Our starting design was an 84-residue minibinder with three helices, and its target was an endonuclease from Thermococcaceae. Every structure and binding effect you will meet here was computed, and none was measured.

Target sequence: MKVKTLTRELVTLATDLGLEAVPEYRTGDGTRIDVAVLKDGEKLLAIELENSYKWIRQRIVYNIVKASRAGFPELWIVYPFQAPSLGWIEEYAEELDVSISILKPEELKRALACF

Starting design: MTARELLDEYLEIMKVIEENWDELQAAIDKVEEELDGSGGPSVSSRRGKRRIIDVIFDFLRRKMGDDFERYKYAEEFFRRLIFQ

Predicted complex (target, then binder):
């Protein structure tokens, strides 16, 4: 997965859709979200580009907490490998009011266009 | 302890890991090479995972010092994620 290319394509597509995509979004917790999607200042979607299978479940939990505390109601994990089983991780996402999806990189532009 | 309190602790641990990812990953890779080179337990086995967890927590104790001992619930939670 080419993270920089995909990020640039996301920003272009979001602009075409009347959305604002902010790469490297800084949170109030001192953390960073790979791409934040907003409209008229409203936080809509956090996107995390995960290019490694190492620690994927730990990173997904981390991404859920980041998105929740930053006020994003929806989180997409863009992941080029076989999607991990989440199990009880989905329960924590529900408790934190974050809708989570795991997407392949090739699905991302279509998913955003349908957002 | 609530889920939110547990995950707030987890956030702080993961911030340290993220800030030092390359150093931590290098330490993990070294142990993985030692396991492969010794003919011992697989990295994916329970014993191999325990070795990796020890590396991670020794790393966290070095970076966070006495503060890490206050994150007992996040430590237990992190172990749960690895062994499942």
């Amino acid at each position: 997965m080419k993270v920089k290319t995909l990020t640039r394509e996301l920003v272009t597509l979001a602009t075409d859709l009347g959305l604002e995509a902010v790469p490297e979004y800084r949170t109030g917790d001192g953390t960073r979200i790979d791409v934040a999607v907003l409209k008229d200042g409203e936080k809509l979607l956090a996107i995390e580009l995960e290019n490694s299978y190492k620690w994927i479940r730990q990173r997904i939990v981390y991404n859920i907490v980041k998105a929740s505390r930053a006020g994003f109601p929806e989180l997409w994990i863009v992941y080029p490998f076989q999607a991990p089983s989440l199990g009880w991780i989905e329960e924590y996402a529900e408790e934190l009011d974050v809708s989570i999806s795991i997407l392949k990189p090739e699905e991302l532009k279509r998913a955003l266009a349908c957002f | 302890m609530t889920a939110r309190e547990l995950l707030d602790e987890y956030l702080e641990i993961m911030k340290v890991i993220e800030e030092n990812w390359d150093e931590l990953q290098a330490a993990i890779d070294k142990v993985e090479e030692e396991l492969d080179g010794s003919g011992g337990p697989s990295v994916s086995s329970r014993r191999g995972k325990r070795r990796i967890i020890d590396v991670i927590f020794d790393f966290l104790r070095r970076k966070m010092g006495d503060d890490f001992e206050r994150y007992k619930y996040a430590e237990e939670f992190f172990r749960r994620l690895i062994f499942q």

The binder's first helix lay across the target's helical surface, with L7, Y10, L11 and M14 against a patch formed by target V61, Y62, V65, Y92 and L96. Its third helix brought F77 and L81 up to target V61 and W88, and side chains from all three helices gathered around target W55. Salt bridges joined binder D8 to target R69 and binder D29 to target K54. We will compare each step with the incumbent, the best design up to that point.

## Step 1: L11Y

With the starting design as the baseline, L11Y raised predicted affinity. This first-helix leucine had rested against target D29, Y62, V65, K66 and R69. Tyrosine kept all of that and added hydrogen bonds to target D29 and T31. A ring with a polar tip probably suited this partly greasy, partly polar site, and the variant became the incumbent.

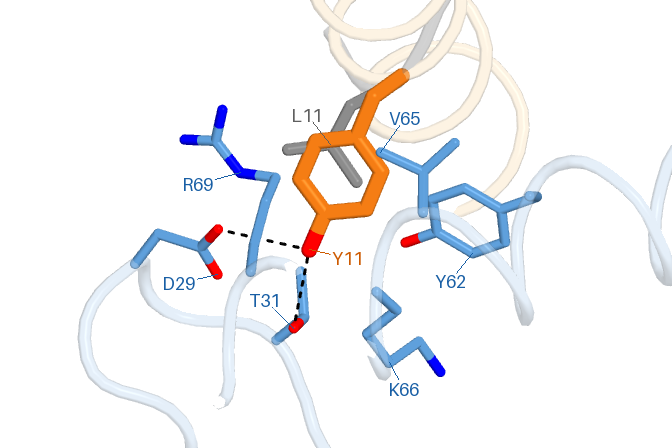
L11Y with target D29, T31, Y62, V65, K66 and R69, showing the old side chain in gray, the new one in orange and target residues in blue. In every panel, a dashed line is a polar contact in that particular model; only those that persist from model to model count as bonds in the text.

## Step 2: Q25K and L81V

The computed effect of Q25K with L81V was reduced binding. In the first helix, a glutamine that had only grazed the target became a positive charge near target K54. In the third, the shorter valine kept target Q58 and W88 but no longer reached V61. Either repulsion or lost packing could have been responsible, and neither substitution was kept.

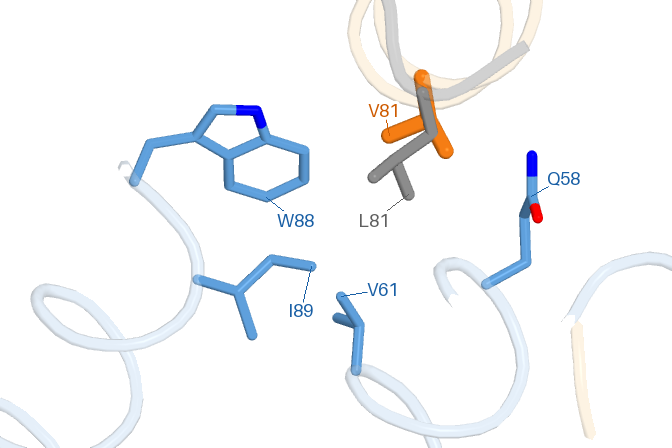
L81V with target Q58, V61, W88 and I89.

## Step 3: G37A

For G37A, the predicted verdict was inconsequential. Alanine generally favors a helix more than glycine does, but neither residue made lasting contact with the target from this first-helix position. The incumbent stayed.

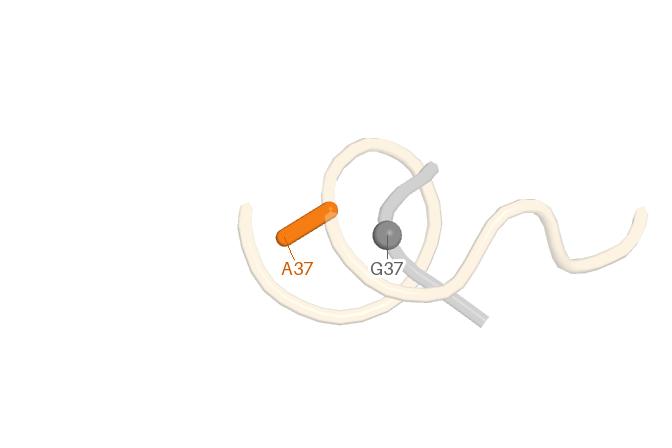
G37A, with no target residue near enough to draw.

## Step 4: I82Y

Predicted binding with I82Y held about level. Near the end of the third helix, isoleucine had just brushed target Q58, whereas tyrosine lay against target W55. Elsewhere, binder I28 gained contact with W55 while binder I17 lost it. The new contacts brought no clear net benefit, and the substitution was not adopted.

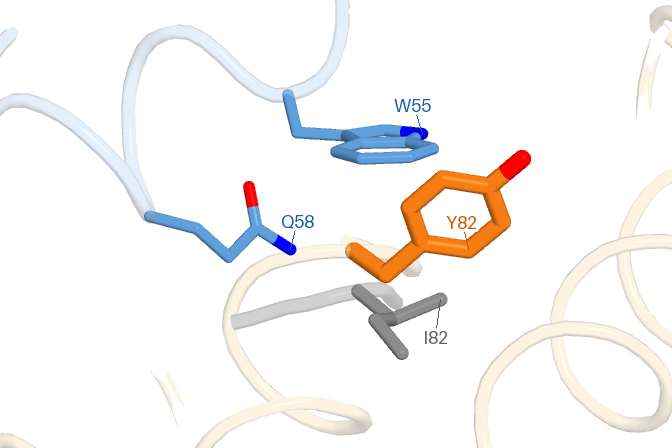
I82Y with target W55 and Q58.

## Step 5: E18D, L24F, I53L and I56V

Next came E18D, L24F, I53L and I56V together, and modelled binding was stronger than the incumbent's. In the first helix, D18 kept the glutamate's contact with target Y62 and added a salt bridge to target R59, while F24 settled against target W55, which leucine had hardly reached. In the second helix, position 56 still met W55 and position 53 still had no stable target contact.

Binder I28 and I52 also joined the group around W55, though I17 left it. Fuller enclosure of that tryptophan and the new charge pair were both plausible causes, but no single substitution could take the credit. All four were carried forward.

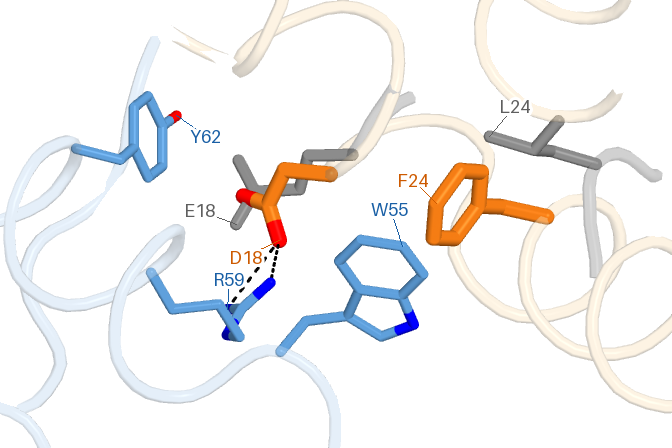
E18D and L24F with target W55, R59 and Y62.

## Step 6: E12D, V56K, R80Y and I82L

Against this new baseline, E12D, V56K, R80Y and I82L sharply lowered predicted affinity. D12 lost a marginal contact with target R69, Y80 gave up the arginine's packing on target W88, and L82 left target W55. K56 still touched W55 but brought a charge into a largely hydrophobic cluster, and binder I28 and I52 came away from the tryptophan. Disruption of that cluster may have contributed, and the whole set was dropped.

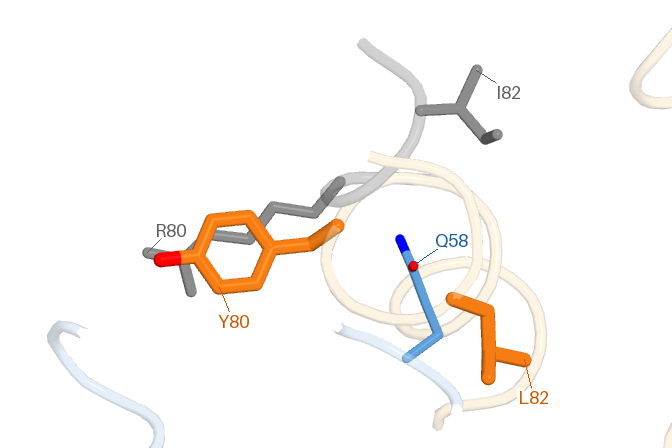
I82L and R80Y with target Q58, the old binder overlaid on the new pose.

## Step 7: I82Y

I82Y returned, now on the design from step 5, and its computed effect was improved binding. Both isoleucine and tyrosine touched target W55 here, but with tyrosine, binder Y10 packed against target Q58 and the backbone of binder F78 hydrogen-bonded to it. Perhaps the helices seated better in this background. Notice that the same substitution had been neutral in step 4, so context mattered. This variant became the incumbent.

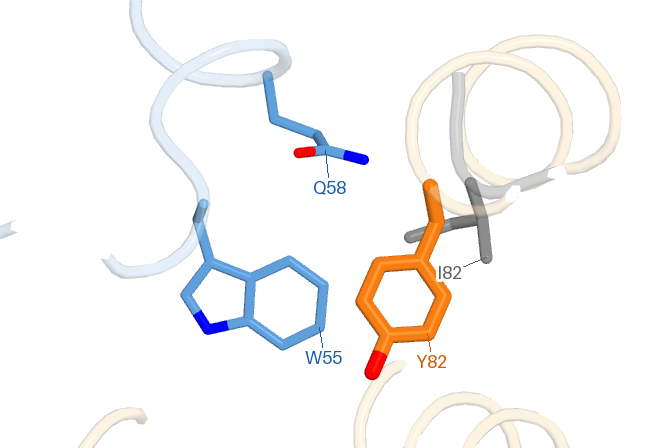
I82Y with target W55 and Q58.

## Step 8: Y82E

The predicted verdict on Y82E was little change. Glutamate still lay against target W55, presumably through the carbon portion of its side chain, and binder L53 gained contact there too. An aromatic ring was therefore apparently not essential at position 82. The incumbent kept its tyrosine.

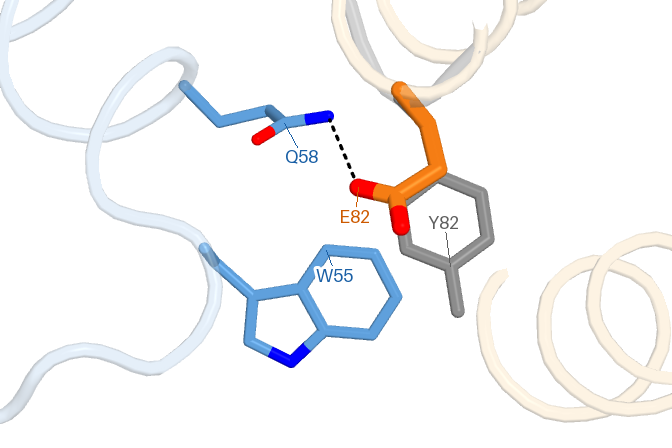
Y82E with target W55 and Q58.

## Step 9: L6Q, K15Q, Q25E and L81F

Modelled binding with L6Q, K15Q, Q25E and L81F worsened greatly. Along the first helix, Q6 lost a faint contact with target Y92, Q15 kept the lysine's contacts, and E25 hydrogen-bonded to target S52. The largest local change was at 81, where leucine had nestled among target Q58, V61, W88 and I89, and phenylalanine only skimmed Q58. The ring may have been too bulky for that site, although it was not tested alone. The incumbent stood.

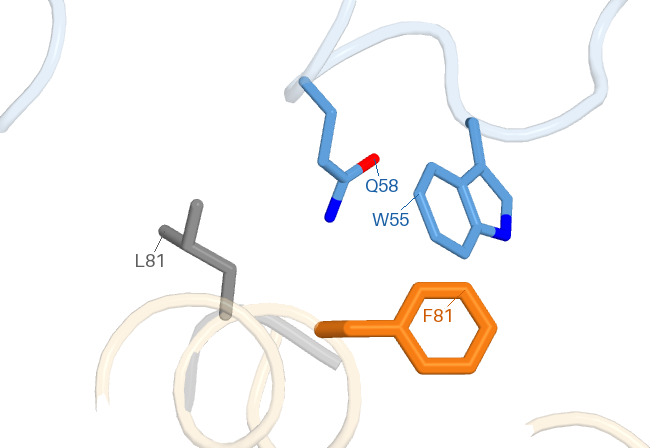
L81F with target W55 and Q58, the old binder overlaid on the new pose.

## Step 10: K15L and D18W

For the variant carrying K15L and D18W, predicted binding was on par with the incumbent's. L15 kept target Y62 but let go of T31. W18 traded the aspartate's hydrogen bond to Y62 for contact with target R59, while still packing on Y62. Gains and losses may have balanced along this stretch of the first helix, and the pair was not kept.

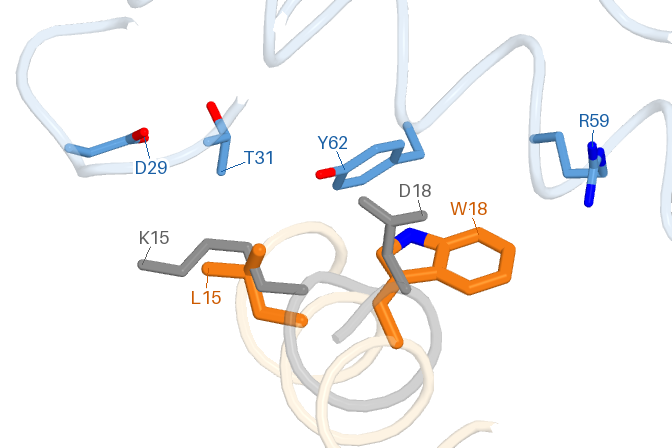
D18W and K15L with target D29, T31, R59 and Y62.

## Step 11: F78I

Relative to the incumbent, F78I lowered predicted affinity by a wide margin. From the third helix, phenylalanine had packed against target W55 and Q58, with its backbone hydrogen-bonded to Q58. Isoleucine held none of these contacts. Binder I28 and I52 also lost W55, and binder L81 lost target V61, suggesting that the ring supported the packing around it. F78 stayed.

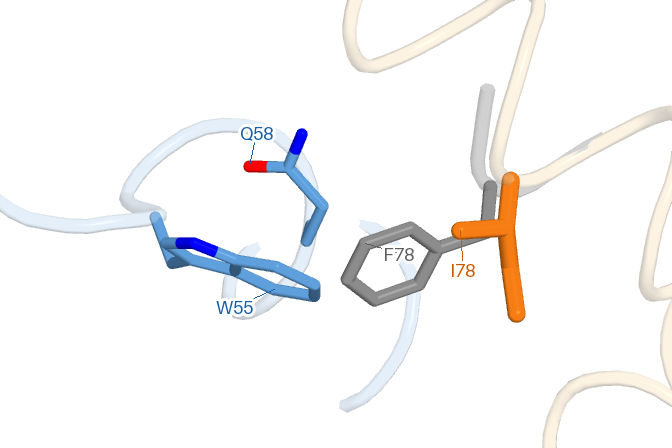
F78I with target W55 and Q58.

## Step 12: L7V

The computed effect of L7V was weaker binding. Early in the first helix, leucine had spanned target V65, Y92 and L96. Valine, one carbon shorter, missed V65, and binder A3 lost contact with target Y92. This hydrophobic patch seemed to need leucine's reach, and L7 was retained.

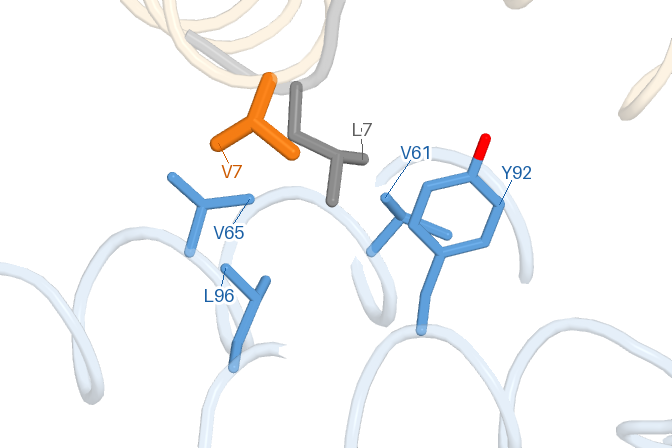
L7V with target V61, V65, Y92 and L96.

## Step 13: Q25E and F77L

For Q25E with F77L, the predicted verdict was beneficial. E25 made no persistent target contact, where glutamine had lightly touched target K54 and W55. In the third helix, L77 kept target W88 and Y92 but gave up V61, while binder L81 gained target R57. These contacts did not readily explain the gain, and neither substitution was isolated. Both entered the incumbent.

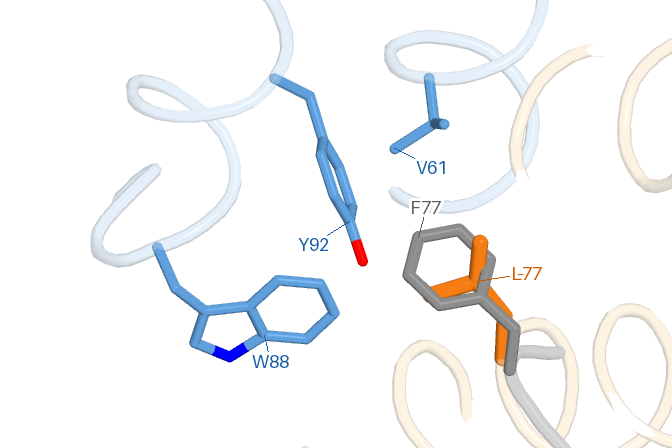
F77L with target V61, W88 and Y92.

## Step 14: F78L

Predicted binding with F78L worsened steeply. Leucine did touch target W55 and Q58, but the backbone hydrogen bond to Q58 disappeared, as did binder R4's distant contacts with target E95. Taken with step 11, this suggested that hydrophobicity alone was insufficient at 78 and that the broad, flat ring mattered. The incumbent was unchanged.

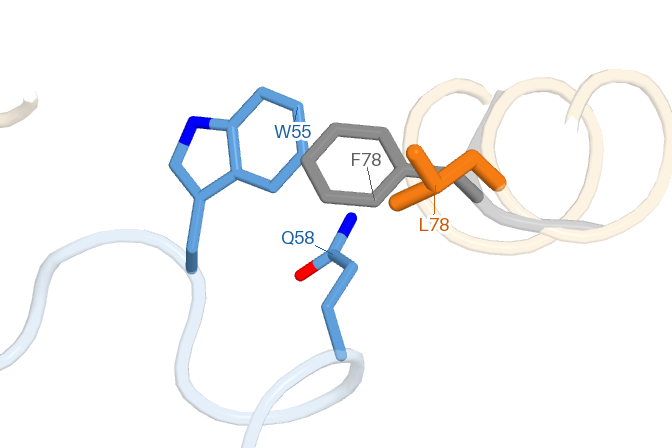
F78L with target W55 and Q58.

## Step 15: Y10R and E32M

With Y10R and E32M, both in the first helix, modelled binding was far weaker than the incumbent's. Tyrosine had packed against target Q58, V61 and Y62 and hydrogen-bonded to the Q58 backbone; arginine made only a hydrogen bond to Q58. Methionine could not keep E32's salt bridge with target K54, and the binder shifted on the target. Either loss could have unseated it, and both substitutions were discarded.

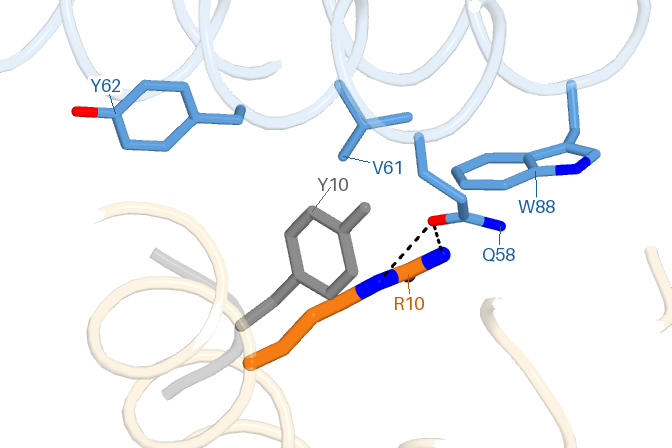
Y10R with target Q58, V61, Y62 and W88.

## Step 16: K15Q

K15Q kept predicted affinity near baseline. Glutamine touched target T31 as lysine had, so the charge seemed dispensable. Binder R4 again lost its contacts with target E95, which suggested that this loss alone did not account for the declines in steps 14 and 15. The incumbent kept K15.

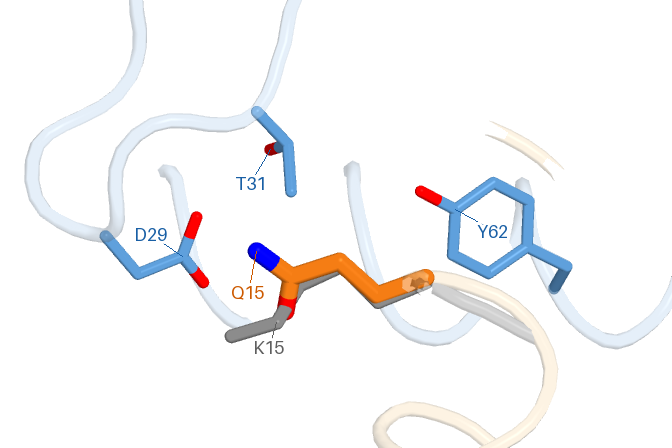
K15Q with target D29, T31 and Y62.

## Step 17: L7E

The computed effect of L7E was greatly reduced binding. Glutamate still touched target V65, and it formed a salt bridge with target R69 and a hydrogen bond to target Y92. But leucine's packing on Y92 and L96 was gone. The polar bonds probably could not repay the cost of placing a charge on this hydrophobic patch, and L7 stayed.

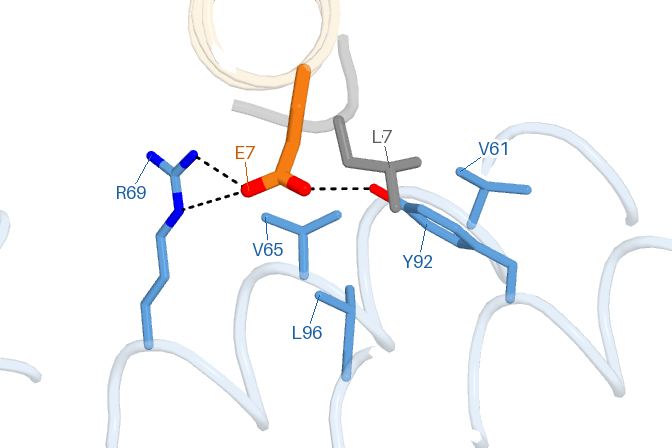
L7E with target V61, V65, R69, Y92 and L96.

## What the target wanted

The best design overall came from step 13 and carried L11Y, E18D, L24F, Q25E, I53L, I56V, F77L and I82Y. It was predicted to bind far better than the start, with a confidently modelled interface.

Final design: MTARELLDEYYEIMKVIDENWDEFEAAIDKVEEELDGSGGPSVSSRRGKRRILDVVFDFLRRKMGDDFERYKYAEELFRRLYFQ

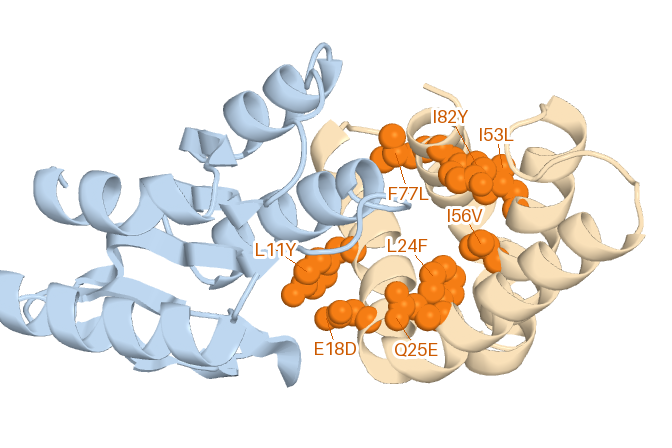
The whole final complex, with the target in pale blue, the binder in pale orange and side chains that differ from the start as orange spheres.

So what should you take away? Along the binder's first helix, the predictions favored leucine at 7, spanning target V65, Y92 and L96, and tyrosine at 11, combining packing with hydrogen bonds to target D29 and T31. In the third helix, they favored phenylalanine at 78 against target W55 and Q58. The best design also kept Y10 and L81 beside target V61, though both were only replaced in combination with other substitutions.

The favored arrangement surrounded target W55 with binder W21, F24, I28, I52, V56, F78 and Y82, and placed acidic side chains opposite target K54, R59 and R69. Binder positions 15 and 37 tolerated the replacements tried, and 82 accepted glutamate in place of tyrosine.

The predictions most clearly disfavored shortening or charging position 7 and replacing the ring at 78 with an aliphatic side chain. More tentatively, they argued against resizing L81, replacing Y10 with arginine, or putting lysine beside target K54 or W55.